# An antibody Fv against a bacterial DUF86 protein

We began with an antibody Fv whose heavy and light chains sat side by side on a largely helical face of a bacterial DUF86 domain-containing protein. All structures were modelled, and computation alone decided whether a mutation strengthened, weakened or maintained binding.

Target: MKDRYIFIAAALESIELIQSYIEGYDLTGFLADRKTQDAVIRNLEIIGQALKDFGIETLLAEQPNMPWREIAGMRNVLAHEYLGVDSVMVWETVQTHLDTLQQALETIMEQPNL

Starting design: VH: QVQLQESGPGLVKPSETLSLTCTVSGGSISSAGYWWGWIRQPPGKGLEWIGSIYSGGSTNYNPSLKSRVTISVDTSKNQFSLKMNSMTAADTAVYYCAREDNGKYDEDGDYVGRRIDYWGQGTLVTVSS VL: QSALTQPPSVSGAPGQRVAISCTGSSAYIGDKYKVHWYQQLPRTAPKLLIYGNNKRPSGVPDRFSGSQSGTSASLVITGLQPEDEADYFCQSGGTLLRPPVFGTGTKVTVL

The two are predicted to dock like this:
């Protein structure tokens, strides 16, 4: 069995990239910067796929306080509609959920018996 | 089995804050896999989702209402609450609390979004000067 | 405007078939996006009628069915009964990036 922690590491790397990309931004700046929007969207898609590949049921068992299915479900929205992606909702999702997600994944990485 | 009951004032003055509480019985608000939401319906009109909260505190709000809305959970009382500030006559509606079942991945790997599997009875809130 | 549009009303005689459309952009209705339906009887709270395009919760009669094609979803009632007179709402969304959104609603009248 492949070490499934590679998927958690991939998600954490994408979180750190998003944090780096938006450093110093407010919503107005983010909405004016299409390159940064695209980079954030790509990394949100990677996060959703990585969580799905790790296993949503395992995530729910370890950290039941996180809405893992909705977080992974971002991939489905992002993969299907470039013009339908609401950059305000992308920004709000990052601001509301990203730090908490990072902490939950770091906690899971500290439990090597998984 | 799961029952939801709204409580709060039926009359609110313009510009003031609405505060509603939903009491959950027959189940735990801390159960994994559920969001706890608020929906409103102006008399004779359609449904508008206001926002939802997961038991761990993660929130999701209607963008058109987000600036005036706060949803919170109190696990010790098995309750969740809605605060909506700056009320106007346009906010007169029946307010429902709801349990939203988390989605599932289907056989193609697609996410089936949240849906409301239990609704409260609703409480009419009138905004009147 | 609403992201999901329904006809304001449809009608049929008892025993007949009625269909209610729910149309939206590809951001809300498509092969990868599932639609839910709610029935709201007069003076009551809505209840879940169909979820995931075509699945019935326990207790919903099989004369209710749902489908989705392109950017449109459909609720079909066969063998229309007087107690089916209600408002019907579609719903899409329910993800972090696309929160729940309801259709404009359709009143079904039984003639």
């Amino acid at each position: 069995m492949k070490d499934r922690y590679i998927f958690i590491a991939a998600a954490l790397e994408s979180i750190e990239l998003i944090q780096s990309y938006i450093e110093g931004y407010d919503l107005t700046g983010f909405l004016a910067d299409r390159k940064t929007q695209d980079a954030v969207i790509r990394n949100l898609e990677i996060i959703g796929q990585a969580l799905k590949d790790f296993g949503i049921e395992t995530l729910l068992a370890e950290q039941p306080n996180m809405p893992w299915r909705e977080i992974a479900g971002m991939r489905n929205v992002l993969a299907h509609e470039y013009l339908g992606v609401d950059s305000v909702m992308v920004w709000e999702t990052v601001q509301t959920h990203l730090d908490t997600l990072q902490q939950a994944l770091e906690t899971i990485m500290e439990q090597p018996n998984l | 089995q799961v029952q939801l009951q709204e409580s709060g004032p039926g009359l609110v003055k313009p510009s003031e804050t609405l505060s509603l509480t939903c009491t959950v019985s027959g189940g735990s608000i801390s159960s994994a896999g559920y969001w706890w939401g608020w929906i409103r319906q102006p008399p004779g009109k359609g449904l508008e989702w206001i926002g939802s909260i997961y038991s761990g505190g993660s929130t999701n709000y209607n963008p058109s209402l987000k600036s005036r809305v706060t949803i919170s959970v109190d696990t010790s009382k098995n309750q969740f609450s809605l605060k909506m500030n700056s009320m106007t006559a346009a906010d007169t509606a029946v307010y429902y609390c709801a349990r939203e079942d988390n989605g599932k991945y289907d056989e193609d790997g697609d996410y089936v979004g949240r849906r409301i599997d239990y609704w409260g009875q609703g409480t009419l809130v009138t905004v009147s000067s | 405007q609403s992201a999901l549009t329904q006809p304001p009303s449809v009608s049929g005689a008892p025993g007949q078939r009625v269909a209610i459309s729910c149309t939206g952009s590809s951001a809300y209705i498509g092969d990868k996006y599932k639609v839910h339906w709610y029935q709201q009887l007069p003076r009551t709270a809505p209840k879940l009628l169909i979820y995931g395009n075509n699945k019935r919760p326990s207790g919903v009669p099989d004369r209710f069915s749902g489908s989705q094609s392109g950017t449109s979803a459909s609720l079909v009632i066969t063998g229309l009964q007087p107690e089916d007179e209600a408002d019907y709402f579609c719903q899409s969304g329910g993800t972090l990036l696309r929160p729940p959104v309801f259709g404009t609603g359709t009143k079904v009248t039984v003639l």

Numbering runs sequentially along each chain. Antibody residues are marked heavy or light, and all others belong to the target.

Heavy CDR-H2 covered the Asn65–Pro67 loop, while CDR-H3 lay along the helix bearing Arg69, Glu70 and Gly73. From CDR-L3, light Leu96 packed against Glu70, Ile71, Thr93 and His97, and light Leu97 against Met74, Val77, Leu78, Val90 and Thr93. CDR-L1 reached His80.

## Around Pro64 and Pro67

The first mutant changed heavy Tyr54 to Trp, and predicted affinity held steady. The larger ring kept the packing on Asn65, Met66 and Pro67 and added hydrogen bonds to the backbone of Pro64 and Asn65, but heavy Tyr105 lost its contact with Lys52. Either aromatic seemed to suit this loop, and the starting design remained the parent sequence.

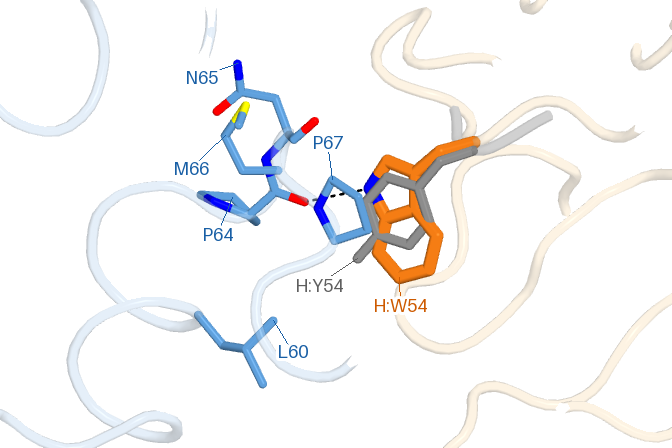
Heavy Tyr54 to Trp beside Pro64, Asn65, Met66 and Pro67, with the old side chain gray, the new one orange and target residues blue. Dashes in these pictures mark polar contacts in a single prediction; only those that persist from model to model count as bonds in the text.

Next came heavy Ala32 to Val, heavy Gly103 to Tyr and light Gly94 to His, a mutant predicted to bind worse. The valine packed on Pro64 and heavy Asn102 gained a hydrogen bond to Glu70, but neither new ring found a steady partner. Packing on Lys52, Asn76 and Thr93 was lost elsewhere, so the added bulk may have disturbed neighbouring residues.

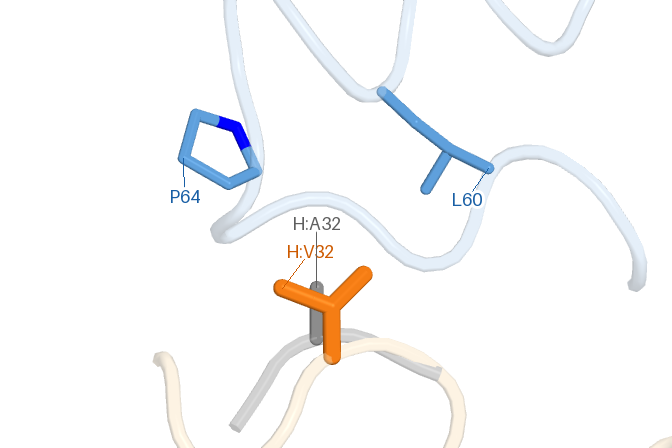
Heavy Ala32 to Val near Leu60 and Pro64.

## The central helix and its flanks

Heavy Ala32 to Val, combined with light Ser26 to Asp and light Leu96 to Asn, came out far behind in the prediction. The complex could not be placed reliably, leaving no new contacts to inspect. The first two positions had only grazed the target, so losing the leucine's nonpolar packing was a plausible cause, though it was not isolated here.

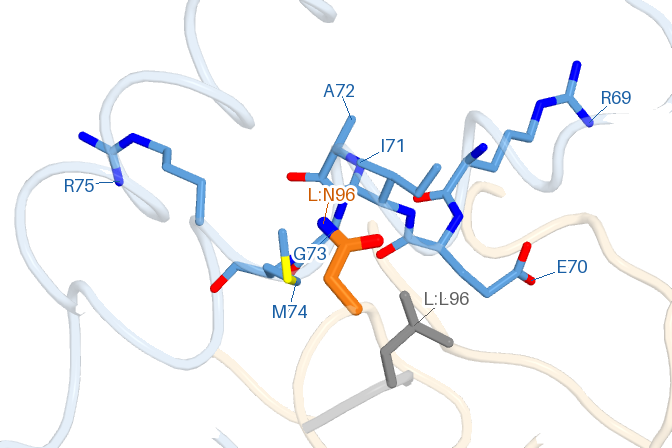
Light Leu96 to Asn, overlaid on the parent's pose near Glu70, Ile71 and Met74.

With heavy Ser58 to Arg, heavy Gly103 to Ser, heavy Gly109 to Arg and light Arg98 to Lys, predicted affinity fell sharply. Again no dependable arrangement emerged. Heavy Ser58 had rested on Pro67, where arginine might have been crowded, and light Arg98 had hydrogen-bonded to the Gly84 backbone, but no single mutation could be blamed.

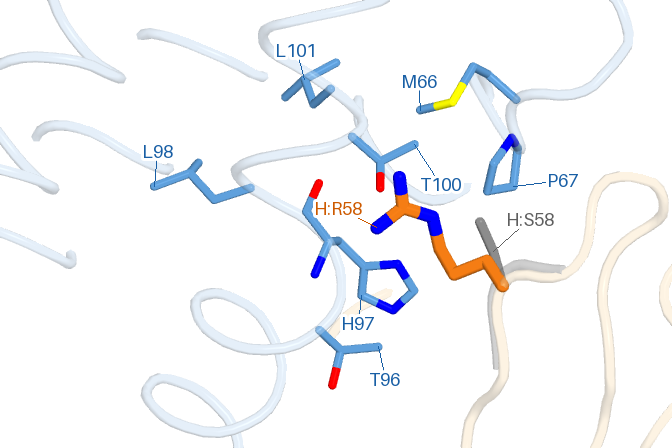
Heavy Ser58 to Arg, superimposed on the parent's pose near Pro67, Thr96 and His97.

Changing heavy Gly56 to Asp, heavy Gly109 to His and light Tyr33 to Asn gave a mutant predicted to bind far worse. Its position on the target was uncertain. It had given up a ring that packed on His80 and two glycines at the edge of the interface, but those old contacts did not settle the cause.

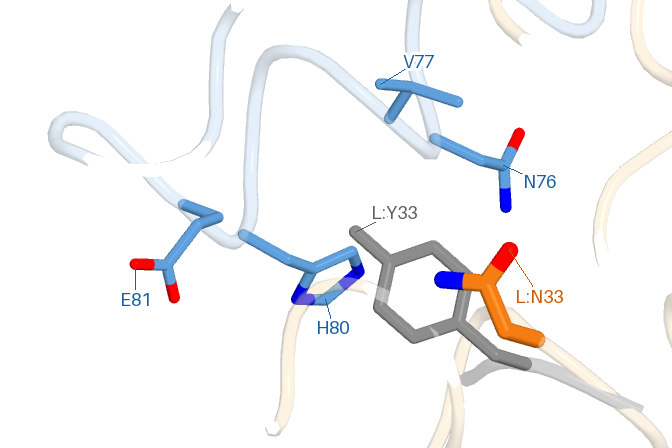
Light Tyr33 to Asn, placed on the parent's pose near Val77, His80 and Glu81.

Light Leu96 to Ile, on its own, came out far behind in the prediction. Even this isomer left the model without a trustworthy binding mode. Isoleucine is as hydrophobic as leucine but branches nearer the backbone, which suggested that the site between Ile71 and His97, or the antibody loop itself, needed leucine's shape. The parent sequence was still the starting design.

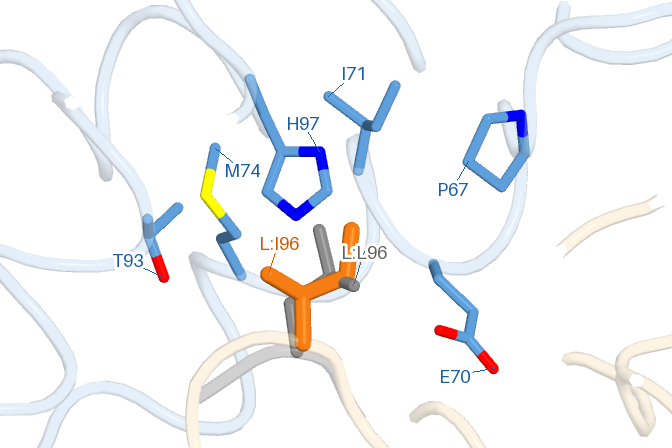
Light Leu96 to Ile among Glu70, Ile71, Met74, Thr93 and His97.

## CDR-H3 along Arg69 and Glu70

The next mutant carried heavy Lys104 to Asp, heavy Tyr111 to Phe and light Tyr33 to Asp, and predicted affinity rose. The lysine had made no lasting contact, whereas heavy Asp104 formed a salt bridge with Arg69. The phenylalanine gave up a hydrogen bond to Glu70 but packed along the helix. Light Asp33 traded packing on His80 for an unfavorable-looking position near the like-charged Glu81. The charge reversal beside Arg69 may have helped most, although it was not tested alone. This became the parent sequence.

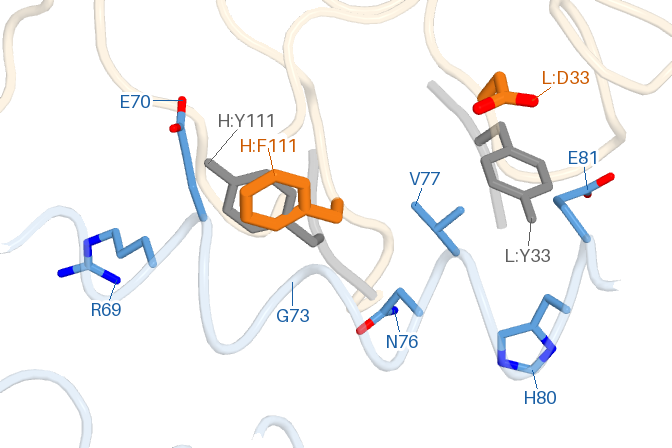
Heavy Tyr111 to Phe and light Tyr33 to Asp, with Arg69, Glu70, Gly73, His80 and Glu81.

Heavy Asp104 to Glu, heavy Tyr105 to Leu and heavy Gly109 to Trp together came out level in the prediction. The glutamate lost the Arg69 salt bridge, and the leucine packed on Lys52 and Ala72 without the tyrosine's hydrogen bonds. The tryptophan added packing on Lys52 and Arg75, perhaps offsetting those losses. The parent sequence stayed.

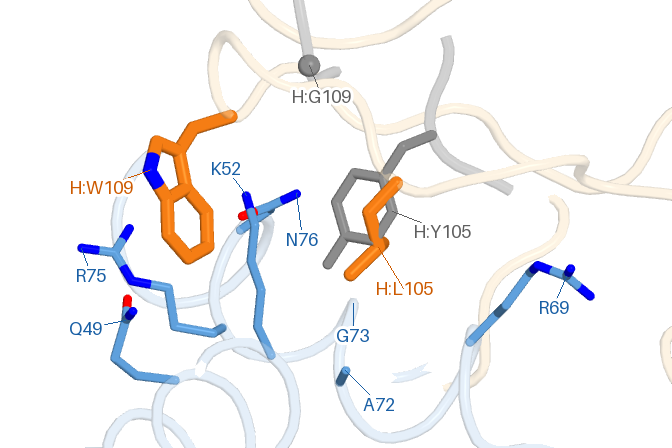
Heavy Tyr105 to Leu and heavy Gly109 to Trp near Lys52, Ala72, Arg75 and Asn76.

With heavy Asn102 to Ile alone, the design was predicted to bind better. Asparagine had only brushed Arg69 and Glu70, while isoleucine packed on Pro67 and Glu70. A nonpolar side chain probably fitted well against the proline ring and the glutamate's carbon atoms. Although light Leu96 lost its packing on Thr93, this mutant became the parent sequence.

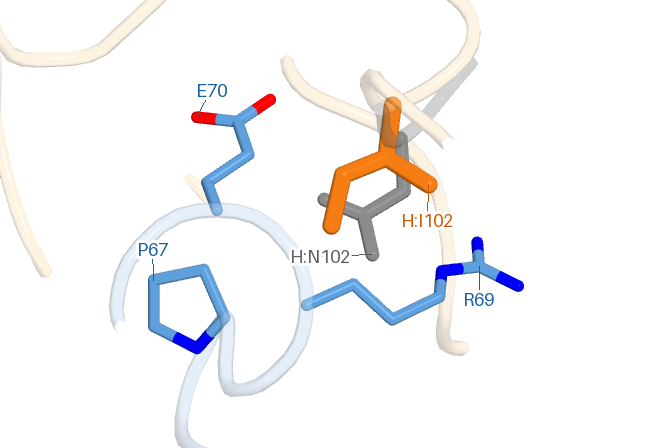
Heavy Asn102 to Ile beside Pro67, Arg69 and Glu70.

Predicted affinity fell steeply when we combined heavy Asp104 to Phe, heavy Tyr105 to Phe, heavy Arg114 to Met and light Asp33 to Gly. The salt bridges to Arg69 and Glu70 both disappeared, as did the tyrosine's hydrogen bond to Asn76. New packing by heavy Phe105 and relief of the like-charge contact with Glu81 apparently could not compensate.

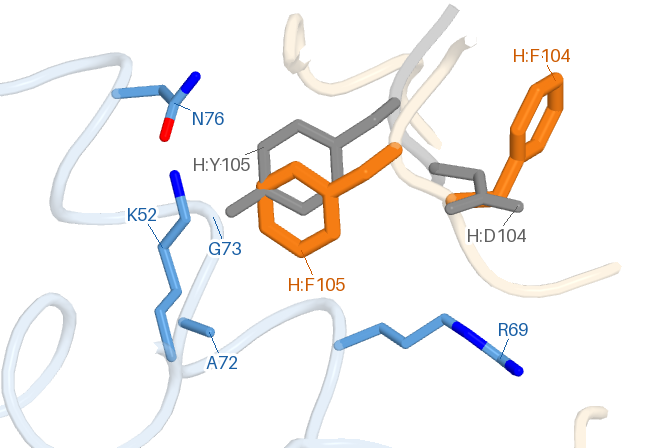
Heavy Tyr105 to Phe and heavy Asp104 to Phe near Lys52, Arg69, Ala72 and Asn76.

Heavy Arg114 to Asn, by itself, was predicted to bind far worse. Asparagine still hydrogen-bonded to Glu70, but the salt bridge and packing were gone, along with hydrogen bonds from heavy Gly103 and heavy Tyr105. Together with the methionine mutant, this suggested that Glu70 needed a long, positively charged partner. The parent sequence kept its arginine.

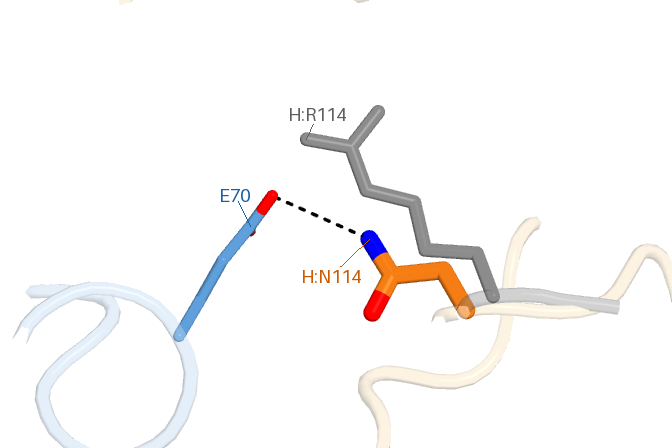
Heavy Arg114 to Asn facing Glu70.

## The Leu83 loop and the surface beside Met74

We then combined heavy Ile102 to Trp, heavy Gly103 to Tyr, light Ala27 to Met and light Gly30 to Asn, and the mutant came out ahead in the prediction. Light Met27 made a backbone hydrogen bond with Leu83 and packed on Gly84, Val85 and Asp86, a loop the alanine had scarcely reached. Light Asn30 also packed on Leu83. The tryptophan lay against Arg69, while the new tyrosine had no steady contact. The wider footprint may have outweighed the loss of the heavy Asp104 salt bridge, though credit could not be divided. All four mutations entered the parent sequence.

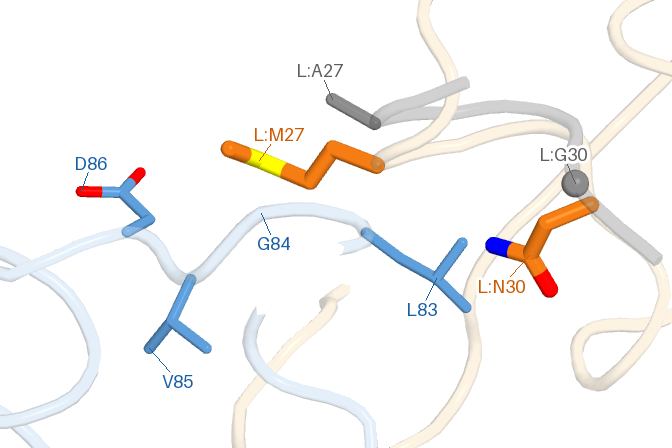
Light Ala27 to Met and light Gly30 to Asn along Leu83, Gly84, Val85 and Asp86.

For heavy Tyr54 to Arg, heavy Phe111 to Tyr, light Ser26 to Ile and light Leu97 to Tyr, predicted affinity fell a long way. No convincing complex was obtained. Light Ser26 had by now been hydrogen-bonding to the Leu83 backbone, which an isoleucine side chain cannot do, and tyrosine may have been too large for the leucine's nonpolar site.

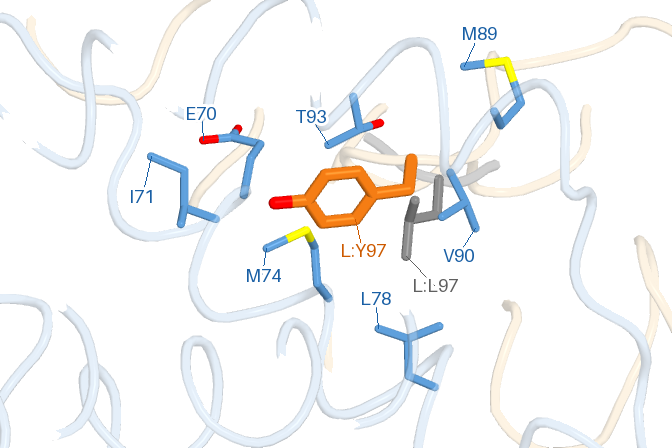
Light Leu97 to Tyr, overlaid on the parent's pose among Met74, Leu78, Val90 and Thr93.

Heavy Tyr54 to Pro, light Ser26 to Ile, light Thr95 to Ile and light Leu97 to His came out far behind in the prediction. This mutant also lacked a reliable placement. The threonine had only skimmed Val77, but the other three positions were the well-engaged ones altered in the previous mutant, and their effects could not be separated.

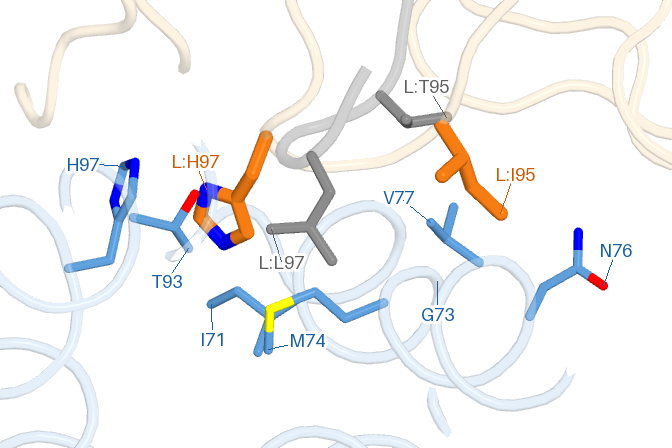
Light Leu97 to His and light Thr95 to Ile, set on the parent's pose near Met74, Val77 and Thr93.

## The whole interface

The best design carried heavy Trp102, Tyr103, Asp104 and Phe111, with light Met27, Asn30 and Asp33. It was predicted to bind far better than the start, through a confidently modelled interface.

Final design: VH: QVQLQESGPGLVKPSETLSLTCTVSGGSISSAGYWWGWIRQPPGKGLEWIGSIYSGGSTNYNPSLKSRVTISVDTSKNQFSLKMNSMTAADTAVYYCAREDWYDYDEDGDFVGRRIDYWGQGTLVTVSS VL: QSALTQPPSVSGAPGQRVAISCTGSSMYINDKDKVHWYQQLPRTAPKLLIYGNNKRPSGVPDRFSGSQSGTSASLVITGLQPEDEADYFCQSGGTLLRPPVFGTGTKVTVL

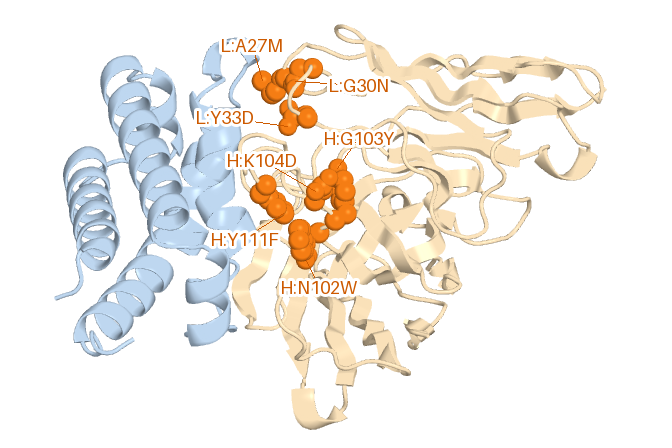
The final complex, with the target pale blue, the binder pale orange and side chains that differ from the start as orange spheres.

What did this target want? The predictions most clearly favored leucine at light 96, against Ile71 and His97, and arginine at heavy 114, paired with Glu70. They also favored a larger, nonpolar side chain at heavy 102, near Pro67 and Arg69, and accepted either tyrosine or tryptophan at heavy 54.

With evidence only from combined mutations, they favored keeping light Leu97 on the Met74 surface, an aromatic at heavy 111 along the helix, and light Ser26, Met27 and Asn30 against the Leu83 loop. Acidic CDR-H3 residues appeared to suit the nearby basic surface, where heavy Asp110 ended up paired with Lys52 and Arg75. The predictions argued against replacing the CDR-L3 leucines, even conservatively at light 96, and against leaving Glu70 without its positive partner.